Student: How does a small protein hold on to a surface where an exposed strand edge runs among greasy and charged side chains?

Tutor: It has to satisfy backbone hydrogen bonds and cover nonpolar groups without burying an unpaired charge. Our target is a hydrolase from Halobacteria, and the binder has 64 residues. Every structure and binding change we discuss is a computer prediction, not a measurement.

Student: Here is the target: MVRHGGIRADWLGYATLRLETPAPGLEGMGAEAPDPTVVYCDPGRYGVLSGDWPPADADGDPDHHPRGPAVEPHDADLVCVTHDHHYDPAAIRRVADEDTTLLVFEGVDTHRIDRAVERPVDLPCEVRRVDDEADLAVGDVIVRTTAAYNHPDGDHVRADGDHVRADGDPVHPEGFGCGFHLTVPASGPSGTAADGVRVYWPGDTDVLEGHAELDVDLFCPPIGAAFTMDRHAAASLAAAMDPALVVPVHYNTFDTLRTDSRAFAADVAEAGIPVVLSETWPDDLW

And here is the starting binder: VRIYREEDVFYVRLELDDDDSVIIYANPSTLGINDDDDDDDGEIDEEQYKRLKKFLKTNFDIEF

How do they meet?

Tutor: The binder's third strand pairs with the target's, I23 with target L277 and Y25 with target V275. Binder F60, on a helix, covers target L245, P274 and V276. Each mutation is in the binder, and each mutant is compared with the parent sequence, the best design so far.

Student: Take V9L, I24N and F60Y. Besides that F60 patch, V9 rests on target A266, and I24 grazes target V275 and V276.

Tutor: Predicted binding is weaker, and the model cannot place the binder reliably. New polar groups near a greasy surface may be costly, but no single mutation can be blamed.

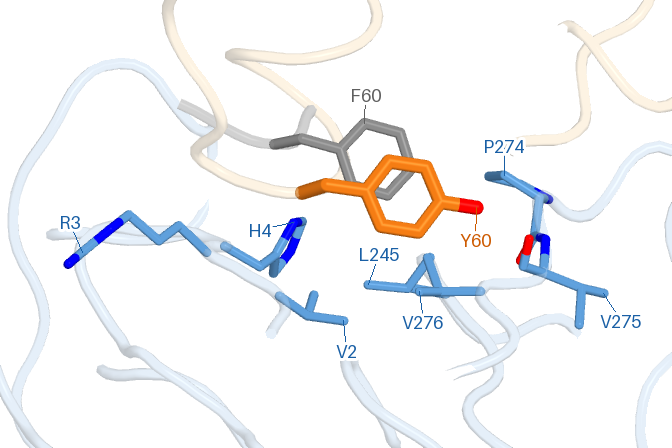
F60Y near target L245, P274 and V276, overlaid on the parent's pose, with the old side chain gray, the new one orange and target residues blue. Each close-up shows one of several predicted models, with close polar atoms joined by dashes; some don't hold up in repeat predictions, and the text doesn't count them.

Student: What about L16A, I24V and D61L? L16 brushes target M1, I24 brushes the target strand, and D61 lies against target R3 while hydrogen-bonding to the target's G6 backbone.

Tutor: This mutant is less likely to bind, by the model, and has no dependable pose. Leucine cannot make aspartate's side-chain hydrogen bonds, which might contribute.

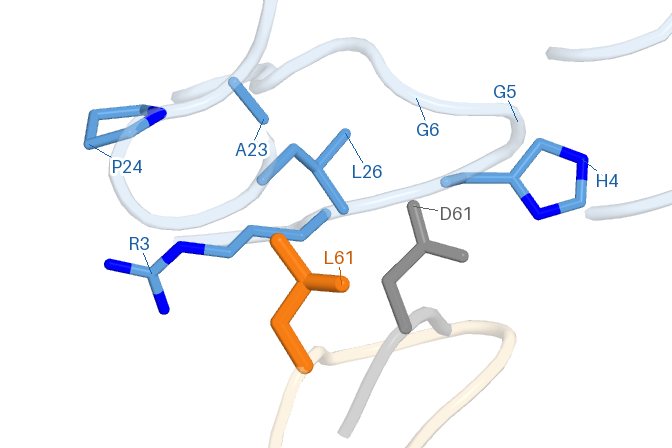
D61L beside target R3, H4, G5 and G6.

Student: And D61H at that same spot, with D18R and N27G? D18 has no lasting partner, and N27 skims target A269 and E270.

Tutor: Predicted binding is about the same, so the parent stays. The binder moves, and H61 keeps target R3 but loses the bond to G6. That bond seems dispensable here.

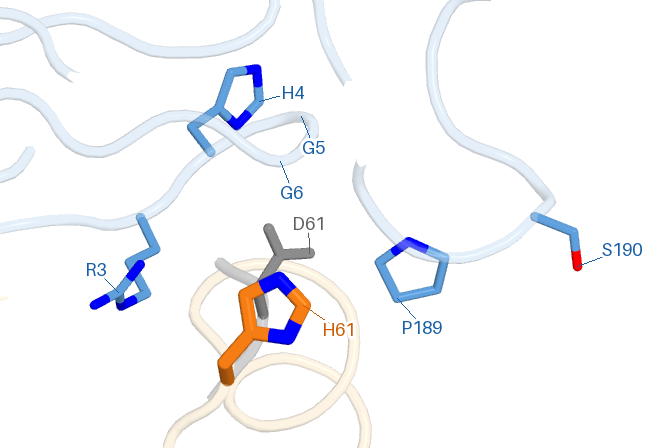
D61H beside target R3, H4 and G6.

Student: Consider S21H, Y25W and D61T. S21 has a backbone hydrogen bond to target T280, Y25 lies across target R262, A265 and L277, and D61 meets target R3 and G6.

Tutor: They weaken predicted binding, leaving no trustworthy arrangement. Tryptophan may be too bulky for the tyrosine's place, though either companion could be responsible.

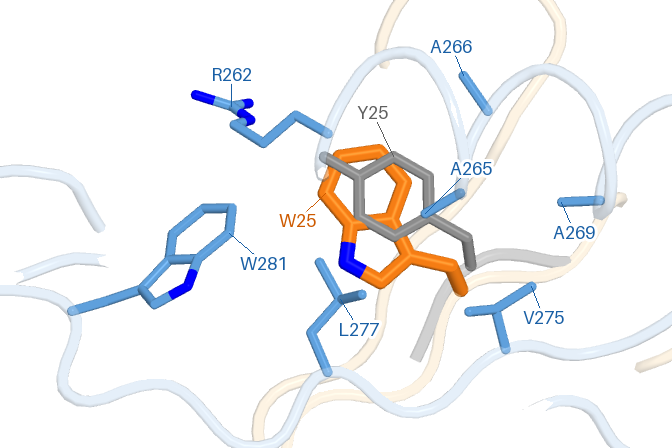
Y25W among target R262, A265, A266 and L277.

Student: How do D20S and V22T fare? D20 touches target P282 and sits near target D284, a like charge. V22 lightly meets target M1, V276 and L277.

Tutor: Predicted binding hardly changes, and neither is kept. S20 only grazes target T280, while T22 keeps valine's light contacts. Any relief from repulsion may be offset by lost packing.

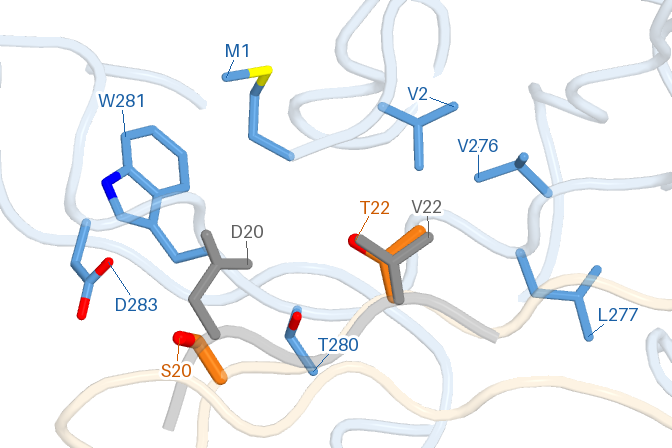
D20S and V22T near target M1, V276, L277 and T280.

Student: Suppose we take D17K, V22Y and Y25D. D17 brushes target D283, V22 brushes the target strand, and Y25 covers target R262, A265 and L277.

Tutor: By the model, binding becomes less likely, with no settled pose. Swapping a broad ring for a small charge beside nonpolar groups is a plausible cause, though not an isolated one.

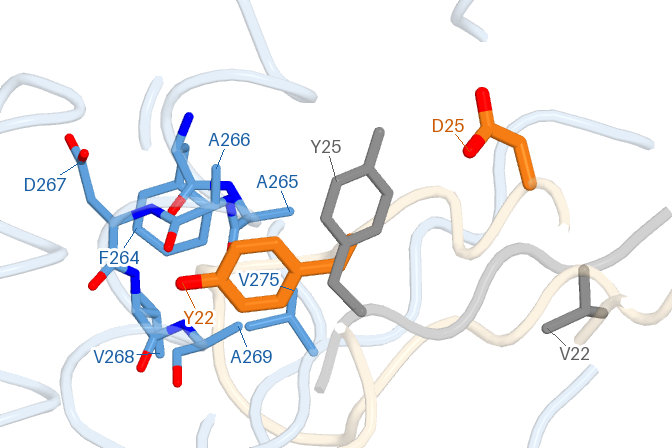
Y25D and V22Y overlaid on the parent's pose, with target A265, A269 and V275.

Student: What of I23S and D61G? I23 pairs with the target's L277 backbone, and D61 meets target R3 and G6.

Tutor: Predicted binding is weaker, and the placement is uncertain. Serine has the same backbone groups but favors strands less than isoleucine, and glycine may loosen its loop.

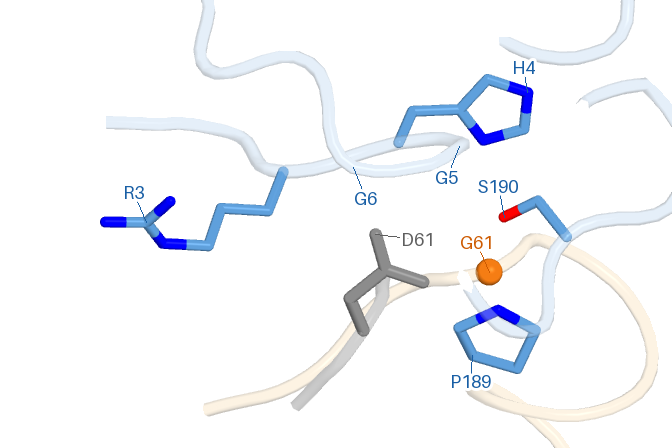
D61G overlaid on the parent's pose, near target R3, H4 and G6.

Student: Then I23L, at that strand pairing, with F60K, where the ring covers target L245, P274 and V276?

Tutor: The mutant is about as likely to bind, by the model, so the parent stands. L23 keeps the pairing and adds packing against target L277. K60 retains only target P274 from that patch, but gains a backbone hydrogen bond to target H4. Gains and losses may cancel.

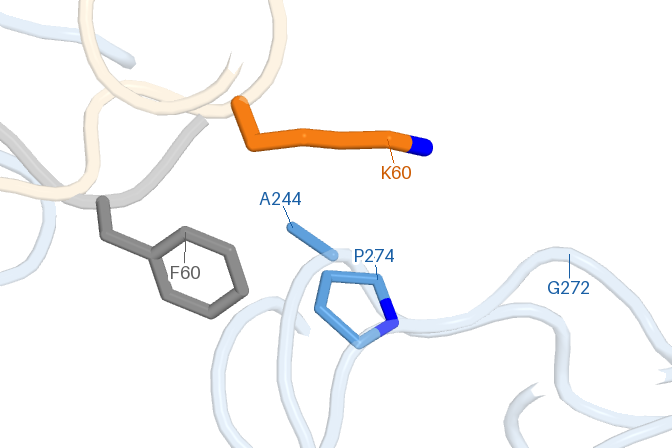
F60K near target A244 and P274, with the old binder overlaid on the new pose.

Student: How about I23M, K57R and D61N? I23 pairs with target L277, K57 has no regular partner, and D61 meets target R3 and G6.

Tutor: Predicted binding stays roughly level, and nothing carries forward. M23 both pairs with and rests against target L277, R57 stays free, and N61 makes backbone hydrogen bonds with target H4 and G5. Position 23 seems to accept flexible, greasy side chains.

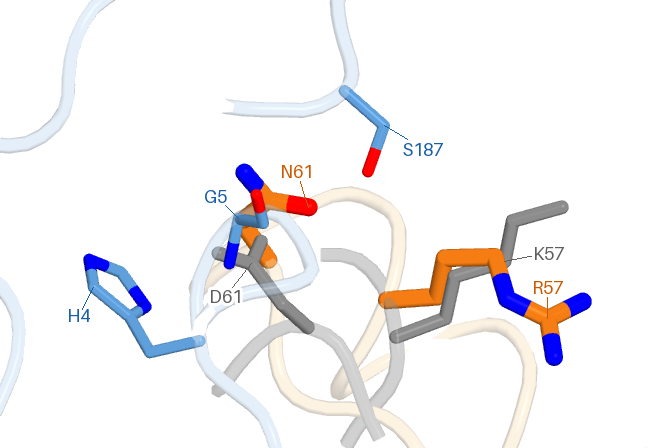
D61N and K57R with target H4 and G5, the old binder overlaid on the new pose.

Student: What happens with I23V, A26R and F60L? I23 pairs with target L277, A26 skims target A269 and P274, and F60 covers the patch around target L245.

Tutor: The model makes binding less likely and finds no convincing pose. A long, charged arginine may crowd the space alanine occupied, but the cause is unresolved.

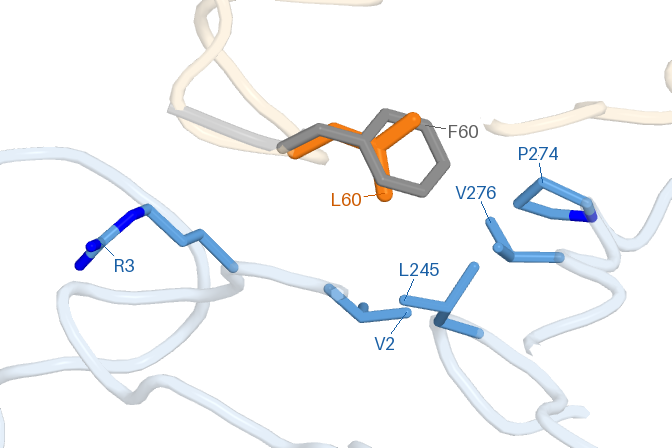
F60L near target L245, P274 and V276.

Student: And R13M with L16D? R13 has no consistent partner, and L16 just reaches target M1.

Tutor: Predicted binding is much stronger, and this becomes the parent sequence. M13 lies against target W281 and W286, while D16 makes no stable contact. Binder L56, F60 and I62 gain packing, and binder D20 is no longer close to target D284. Methionine's flexible, nonpolar chain suits tryptophan rings, making it the likelier contributor, though the mutations are not separated.

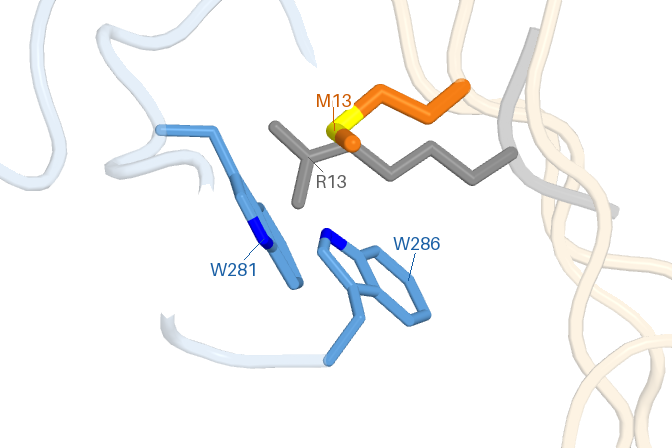
R13M beside target W281 and W286.

Student: From that parent, what do Y4R, D17E and F55W do? Y4 leans on target W286, and neither D17 nor F55 now has a firm contact.

Tutor: Predicted binding weakens. R4 keeps target W286 and hydrogen-bonds to the target's L285 backbone, W55 reaches target P274, and E17 stays free. But the binder moves, and its I24, L56 and F60 lose contacts. Perhaps the larger ring at 55 displaces its neighbors.

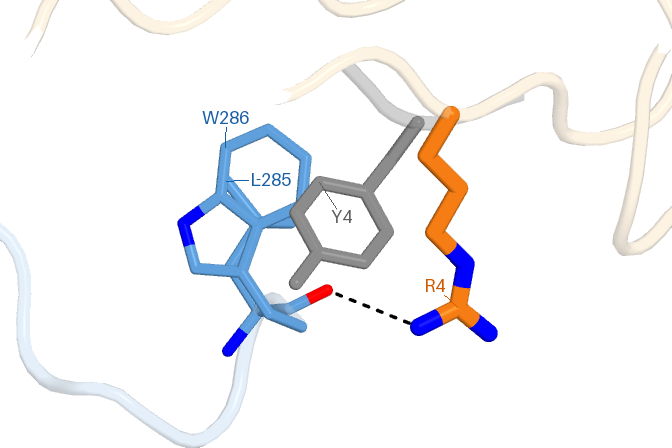
Y4R beside target L285 and W286.

Student: Take V9I and S21P. V9 now grazes target A269 and E270, and S21 pairs backbone to backbone with target E279.

Tutor: This mutant is far less likely to bind, by the model. I9 gains target A266, but P21 loses the pairing and only brushes target L277. Proline has no backbone NH to donate, which probably matters in this arrangement.

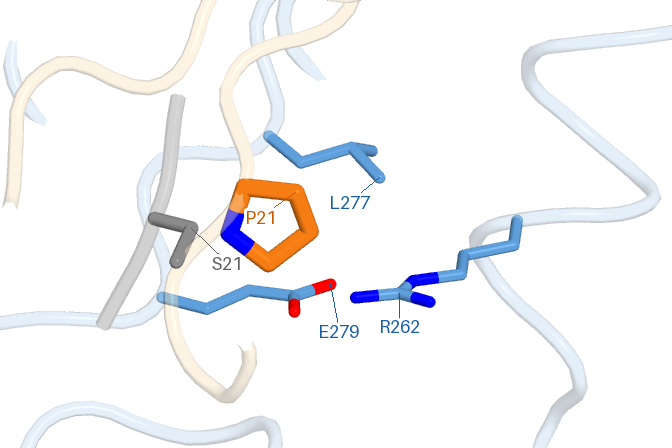
S21P near target L277 and E279, with the old binder overlaid on the new pose.

Student: What about Y4R with L14D? Y4 touches target W286, and L14 skims target M1 and V2.

Tutor: Predicted binding is weaker. R4 bonds to the target's L285 backbone and lies along L285 and W286, while D14 loses touch with the target and binder L56 leaves target P274. Replacing leucine with a charge may disturb the binder's own packing.

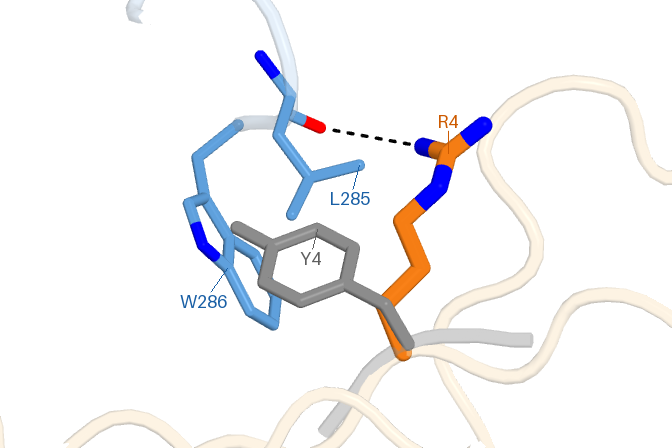
Y4R with target L285 and W286, the old binder overlaid on the new pose.

Student: And Y4R with V9I and V22L? Y4 meets target W286, V9 grazes target A269 and E270, and V22 grazes target V2, V276 and L277.

Tutor: By the model, this one is more likely to bind, and it is the new parent sequence. R4 again meets target W286 and the L285 backbone. I9 rests on target A266 and E270, and L22 on target M1 and S278. The larger nonpolar side chains plausibly fill gaps. Y4R and V9I both appear in weaker mutants too, so their companions evidently matter.

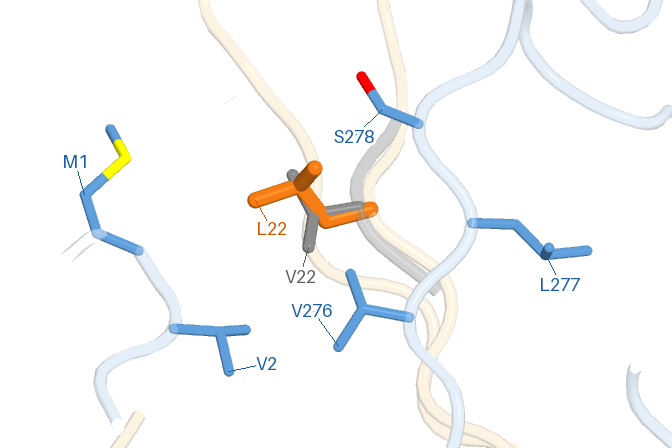
V22L near target M1, V2 and S278.

Student: How do D20F and F60A compare? D20 now touches target P66 and hydrogen-bonds to the target's R67 backbone. F60 covers target A244 and P274, with a backbone bond to target H4.

Tutor: They give weaker predicted binding. F20 only brushes target S278 and E279, and A60 keeps the backbone bond without the packing. The strand pairing slips, with binder L22 replacing I23 opposite target L277. Losing holds at both positions may let the binder slide.

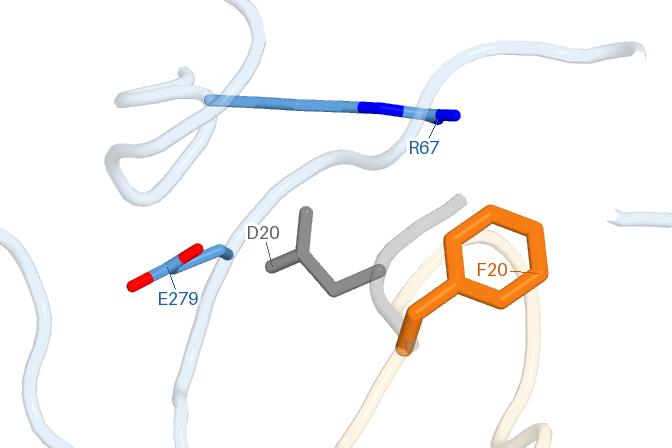
D20F near target R67 and E279, with the old binder overlaid on the new pose.

Student: Consider S21P, N27P and F60L. S21 pairs with target E279 and touches target W281, N27 skims target A269 and E270, and F60 meets target A244, P274 and H4.

Tutor: Predicted binding is stronger, and all three are kept. The binder settles differently, with P21 against target W286, P27 against target G272, I273 and P274, and L60 against target L245 and V276. Binder Y11 gains both target tryptophans, and binder D20 forms a salt bridge with target R67. S21P and F60L each appear in a weaker mutant earlier, so their value probably depends on the surrounding sequence and pose. Here, new packing may repay the lost backbone bonds.

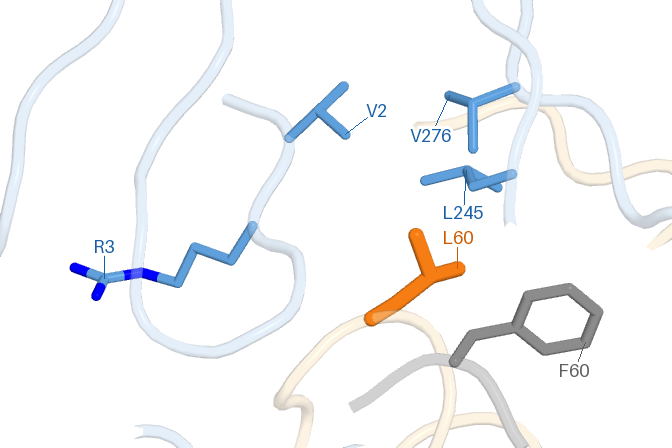
F60L near target L245 and V276, with the old binder overlaid on the new pose.

Student: Which design is best overall?

Tutor: That one, with a confidently modelled interface and far stronger predicted binding than the start. It carries Y4R, V9I, R13M, L16D, S21P, V22L, N27P and F60L: VRIRREEDIFYVMLEDDDDDPLIIYAPPSTLGINDDDDDDDGEIDEEQYKRLKKFLKTNLDIEF

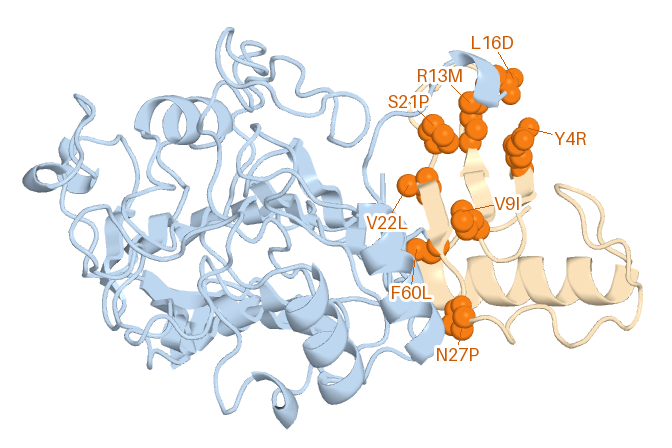
The whole final complex, with the target pale blue, the binder pale orange and side chains that differ from the start as orange spheres.

Student: So what does this target want from a binder?

Tutor: The predictions favor a strand paired with target V275 and L277, with a sizeable greasy side chain at binder position 23 and tyrosine at 25. They favor covering target W281 and W286, as binder Y11, M13 and P21 do between them, with binder R4 also bonding to the target's L285 backbone. Nonpolar residues at binder positions 22, 27 and 60 suit target M1, P274 and the L245 patch, respectively. Polar groups fit at the edges, with binder D20 facing target R67 and binder D61 near target G5 and G6.

They disfavor mutants that replace Y25, shrink position 23 or strip position 60 to alanine, and a proline that costs a backbone bond without bringing new packing. Since these mutations all come in groups, each preference is an inference that holds best in its own sequence context.